# Editing an antibody against a PqqD family protein

The starting design is an antibody Fv modelled against a PqqD family protein from an Oscillospiraceae bacterium. All structures and binding changes here are computed, and none has been checked by experiment.

Target: MKLKYNFVMNKVADKTVAVAVGDDLANFGGFIKMNDTGAFIFGLLKKDITKEEIINAVMNEYEGVTKPEAEASVSEFLDQLKQSDVIE

Starting design: VH: QVQLQQPGTDLVKPGASVKLSCKASGYTKKFIQFHWVKQRPGQGLEWIGNIDTLFGDPNQNEKFKNKATLTVDKSSSTAYMHLSSLTSEDSAVYYCAILIGQVLYWGQGTTLTVSS VL: DIVMTQSQKFMSTSVGDRVSVTCKASQNVNNRVAWYQQKPGQSPKALIYSASNRASGVPDRFTGSGSGTDFTLTISDVQSEDLTEYFCEQLYSLSSTFGGGTKLEIK

H: and L: mark the antibody's heavy and light chains, numbered sequentially; unprefixed residues belong to the target. Each mutant is compared with the template, the best design so far.

CDR-H2 supplies much of the starting interface. H:Leu54 and H:Phe55 lie between strand residue Ile32 and the helix bearing Gln80, while H:Asp57, H:Pro58 and H:Asn59 gather around Lys33. CDR-H1 meets the loop from Phe28 to Phe31, CDR-H3 touches Leu25 and Gly30, and L:Leu94 rests on Val12, Phe31 and Lys33.

## H:Phe31 to Tyr

What does one added hydroxyl do in CDR-H1? Predicted affinity falls sharply. The original ring sits against Phe28, Gly29 and Ile32, and the mutant has no reliable pose. This largely nonpolar spot may lack room or a partner for the hydroxyl.

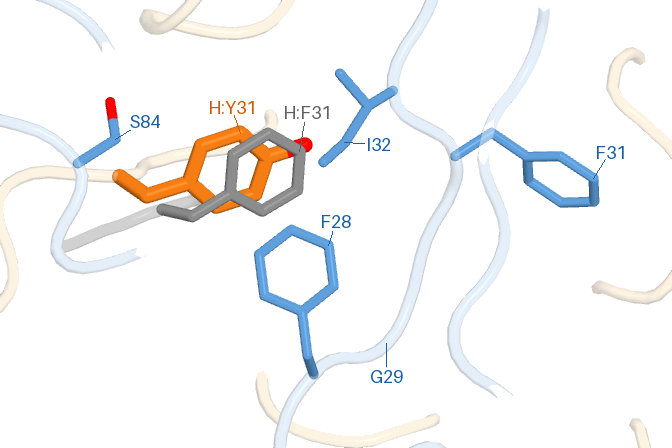
H:Phe31 to Tyr near Phe28, Gly29 and Ile32, with the old side chain gray, the new one orange and target residues blue. Only one of the repeated predictions is pictured each time, with dashes for its possible hydrogen bonds; a bond that most other predictions lack is treated as absent in the text.

## H:Asp57 to Tyr

How does a ring compare with a charge in CDR-H2? The edit is predicted to stabilize the complex and enters the template. Salt bridges to Lys15 and Lys33 give way to packing against both lysines and Met34. H:Phe55 gains Met34 and Leu81, though CDR-H3 loses contacts. Covering the lysines' hydrocarbon stems plausibly outweighs pairing with their charges.

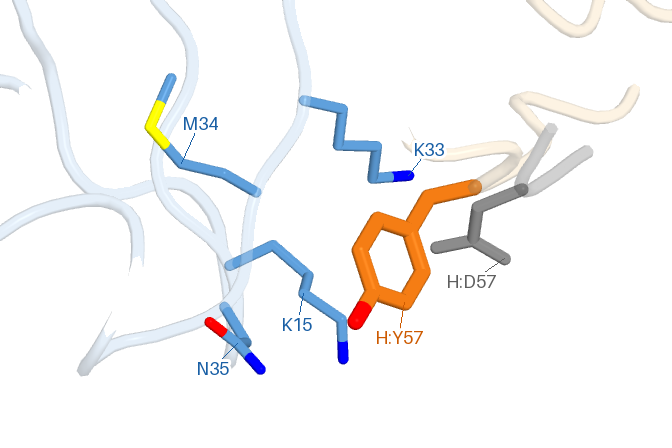
H:Asp57 to Tyr beside Lys15, Lys33 and Met34.

## L:Leu94 to His

What happens with a polar ring in CDR-L3? It is predicted to be neutral, and the template stands. Histidine touches Val12, Val17 and Phe31, just as leucine does in this template.

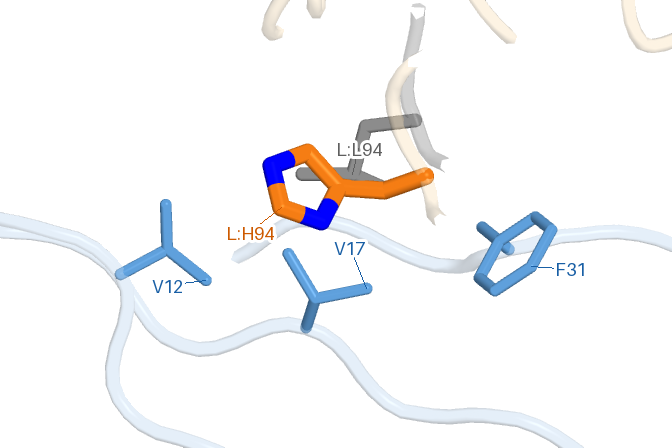
L:Leu94 to His beside Val12, Val17 and Phe31.

## H:Leu54 to Ile

Does branching position matter beside the helix? Predicted affinity falls, so leucine stays. Isoleucine keeps Ile32, adds Ser84 and forms a backbone hydrogen bond to Gln80, but stops packing against Gln80 and Leu81. H:Phe31 also loses Ile32. The altered shape may fit less snugly.

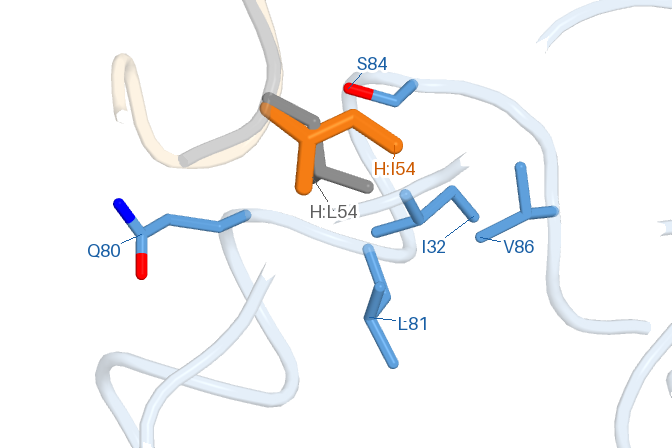
H:Leu54 to Ile among Ile32, Gln80, Leu81 and Ser84.

## H:Gln102 to Arg

How does a positive charge fare in CDR-H3? It is predicted to be very harmful and is dropped. Glutamine only grazes Leu25 and Ala26, and the mutant cannot be placed with confidence. Such slight contacts do not explain so large a loss.

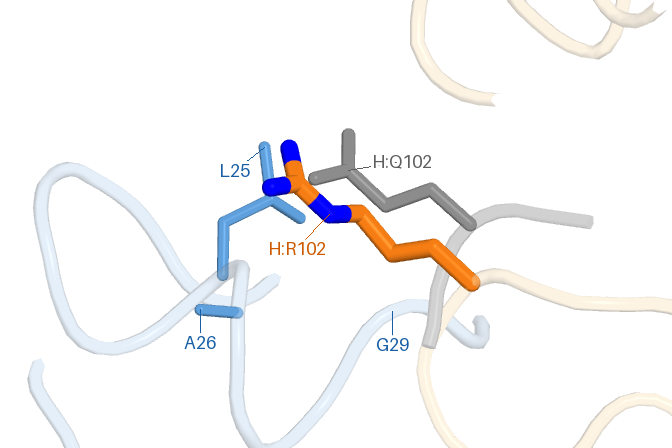
H:Gln102 to Arg near Leu25, Ala26 and Gly29.

## H:Asn59 to Lys and L:Leu91 to Ile

What follows from editing both chains? The pair is predicted to destabilize the complex severely, and neither edit is kept. H:Asn59 hydrogen-bonds to Lys33 and L:Leu91 brushes Phe31; the mutant's pose is uncertain. Repulsion between lysines is plausible, but neither edit is tested alone.

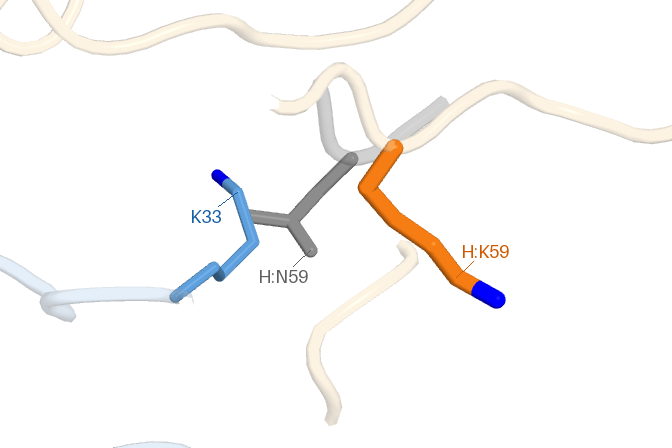
H:Asn59 to Lys beside Lys33.

## H:Phe55 to Ile

Can an aliphatic side chain replace this CDR-H2 ring? Predicted affinity falls steeply, and phenylalanine stays. The ring contacts Ile32, Met34, Phe77, Gln80 and Leu81, whereas the mutant finds no convincing pose. Isoleucine is probably too small to span this hydrophobic pocket between strand and helix.

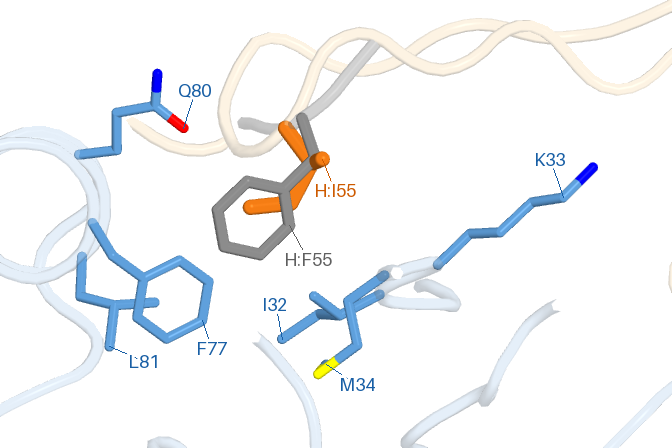
H:Phe55 to Ile among Ile32, Met34, Phe77, Gln80 and Leu81.

## H:Asp52 to Glu

What does one more methylene do in CDR-H2? It is predicted to be beneficial, and the template adopts it. Aspartate skims Phe31 and Lys33, and glutamate adds a light touch on Ile32. Longer reach toward the strand may help, although these faint contacts explain little.

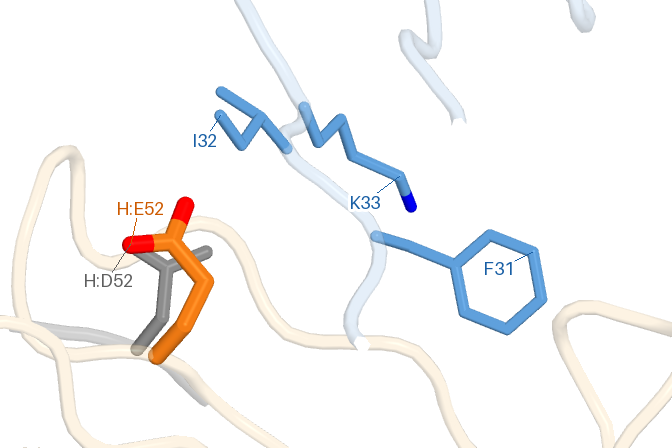
H:Asp52 to Glu near Phe31, Ile32 and Lys33.

## H:Leu54 to Tyr

Is there room for a ring next to H:Phe55? The edit is predicted to be strongly deleterious and is discarded. Leucine nestles against Ile32, Gln80 and Leu81, while tyrosine yields no dependable pose, suggesting that it overfills the space.

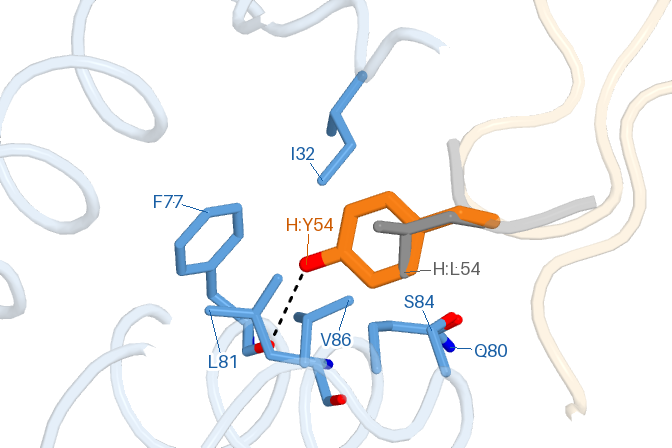
H:Leu54 to Tyr among Ile32, Gln80, Leu81 and Ser84.

## H:Gln33 to Leu

What if this CDR-H1 residue turns nonpolar? The edit is predicted to be harmless but no improvement, so glutamine remains. A hydrogen bond to the backbone of Phe31 becomes packing against that residue. H:Asn50 also gains Phe31, and H:Glu52 bonds to the Lys33 backbone, perhaps compensating.

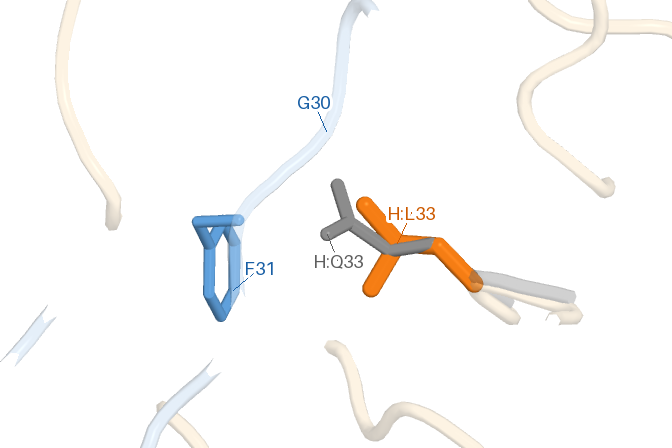
H:Gln33 to Leu beside Gly30 and Phe31.

## H:Leu54 to Thr

How does a small polar residue fare against the helix? Predicted affinity rises, and threonine joins the template. It gives up packing on Gln80 and Leu81 but keeps Ile32, and both touches and hydrogen-bonds to Ser84. H:Phe31 trades Ile32 for Ser84, while H:Gln33 and H:Asn50 gain packing on Phe31. The hydroxyl may supply what similarly branched isoleucine lacks.

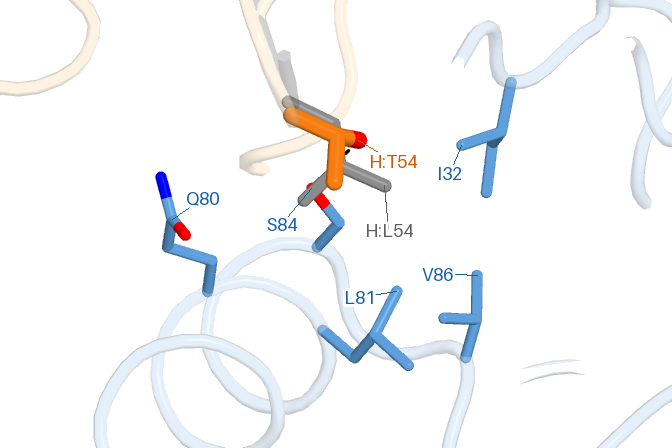
H:Leu54 to Thr among Ile32, Gln80, Leu81 and Ser84.

## H:Leu99 to Arg and L:Leu94 to Phe

What do larger residues in both third CDRs do? Together they are predicted to be harmful and are set aside. H:Arg99 presses on Gly29, which leucine only skims, and L:Phe94 adds Val19 to leucine's partners. However, H:Gln33 loses its hydrogen bond and H:Glu52 its packing at Phe31. Those losses may outweigh the gains, and either edit could be responsible.

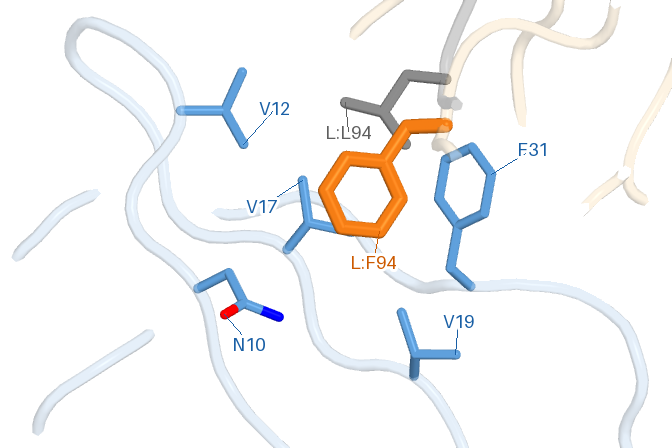
L:Leu94 to Phe near Val12, Val17, Val19 and Phe31.

## L:Leu94 to His

Does histidine behave differently in the current template? Predicted affinity again holds level, and leucine stays. Histidine keeps Val12 and Val17 but loses Phe31, while H:Thr54 gains Gln80 and L:Arg32 gains Leu25.

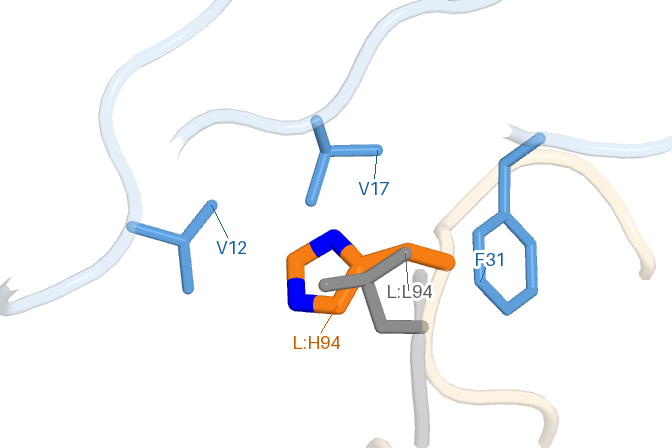
L:Leu94 to His near Val12, Val17 and Phe31.

## L:Ser93 to Thr

What about a methyl group next door in CDR-L3? It is predicted to be neutral and is not retained. Neither residue contacts the target steadily. Elsewhere, H:Thr54 gains Gln80 and H:Asn59 loses packing on Lys33.

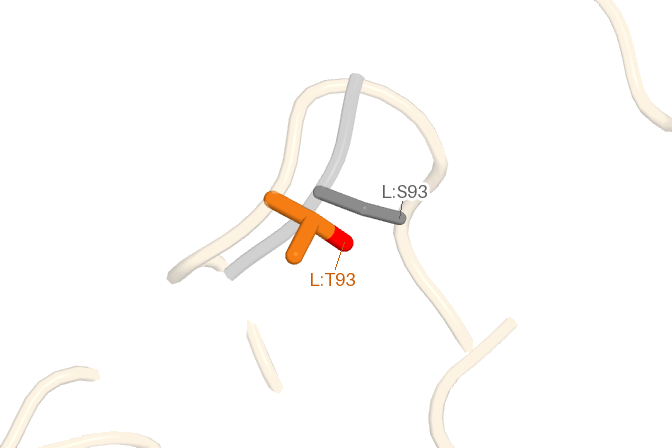
L:Ser93 to Thr, with no target residue close enough to be drawn.

## H:Gln33 to Leu and H:Gln102 to Leu

How do two leucines compare with two glutamines? They are predicted to destabilize the complex, so both glutamines stay. H:Leu33 still touches Phe31 but cannot hydrogen-bond to its backbone, and H:Leu102 merely brushes Leu25 and Gly29. The first edit was neutral alone, casting suspicion on the second, but the template has since changed.

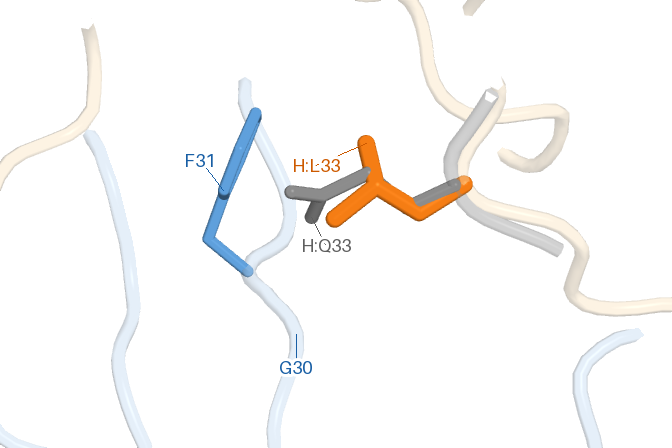
H:Gln33 to Leu next to Gly30 and Phe31.

## H:Thr54 to Ser

Is the hydroxyl enough without the methyl? Predicted affinity falls markedly, and threonine stays. Serine preserves the hydrogen bond to Ser84 but loses the packing on Ile32 and Ser84. The position seems to need some nonpolar bulk, in a compact shape.

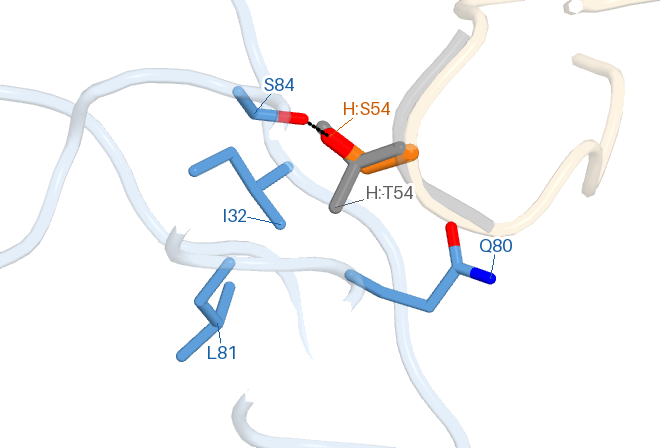
H:Thr54 to Ser among Ile32, Gln80, Leu81 and Ser84.

## L:Ser93 to Thr and L:Leu94 to His

What happens when these CDR-L3 edits are combined? The pair is predicted to be helpful, and both enter the template. L:His94 keeps leucine's contacts with Val12, Val17 and Phe31, while L:Thr93 makes no lasting contact. H:Thr54 gains Gln80 and L:Arg32 gains Leu25, but histidine alone does that too. The contacts leave unexplained why two individually neutral edits help together.

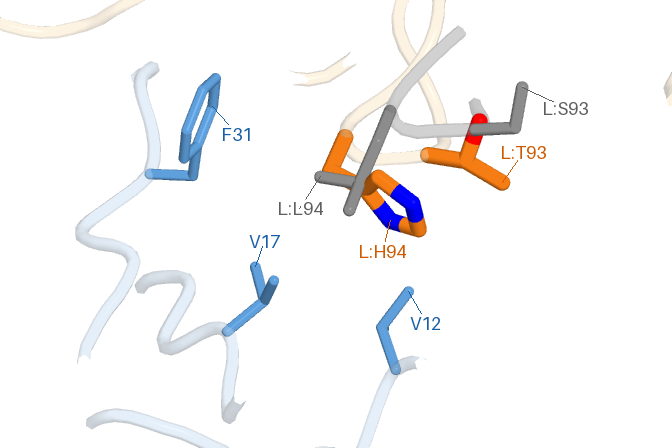
L:Ser93 to Thr and L:Leu94 to His near Val12, Val17 and Phe31.

## H:Glu52 to Phe

Can a ring take glutamate's place? It is predicted to be highly deleterious and is rejected. Glutamate now lies against Phe31 and Ile32 and hydrogen-bonds to the Lys33 backbone; the mutant has no trustworthy pose. Phenylalanine cannot make that bond and probably crowds the strand.

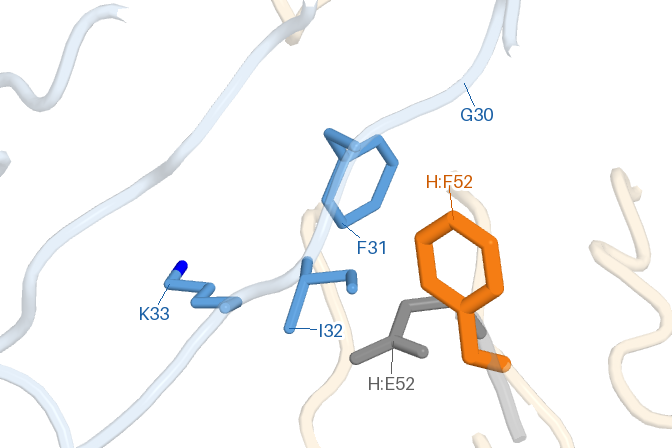
H:Glu52 to Phe, laid onto the template's pose, near Phe31, Ile32 and Lys33.

## What this target wants

The best design carries H:Asp52 to Glu, H:Leu54 to Thr, H:Asp57 to Tyr, L:Ser93 to Thr and L:Leu94 to His. Its modelled interface is confident, and its predicted affinity is far above that of the starting design.

Best design: VH: QVQLQQPGTDLVKPGASVKLSCKASGYTKKFIQFHWVKQRPGQGLEWIGNIETTFGYPNQNEKFKNKATLTVDKSSSTAYMHLSSLTSEDSAVYYCAILIGQVLYWGQGTTLTVSS VL: DIVMTQSQKFMSTSVGDRVSVTCKASQNVNNRVAWYQQKPGQSPKALIYSASNRASGVPDRFTGSGSGTDFTLTISDVQSEDLTEYFCEQLYTHSSTFGGGTKLEIK

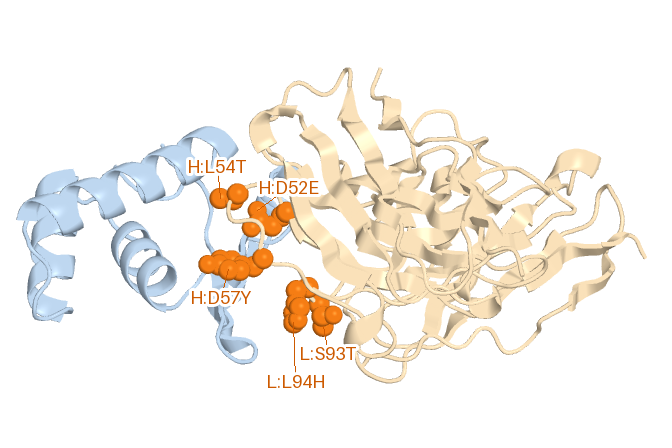
The whole final complex, with the target pale blue, the binder pale orange and side chains that differ from the start as orange spheres.

The predictions favor an interface centered on CDR-H2, with aromatic H:Phe55 filling the pocket between strand and helix and H:Tyr57 covering Lys15, Lys33 and Met34. Compact H:Thr54 both packs on Ile32 and hydrogen-bonds to Ser84, while H:Glu52, H:Pro58 and H:Asn59 hold Lys33 through hydrogen bonds. Around this core, they favor an unsubstituted ring at H:Phe31 against Phe28, and L:His94, paired with L:Thr93, against Val12, Val17 and Phe31.

The predictions disfavor tyrosine at H:31, phenylalanine at H:52, isoleucine at H:55, and isoleucine, tyrosine or serine at H:54. Every mutant that introduces lysine or arginine also loses predicted affinity, although only H:Gln102 to Arg is tested alone.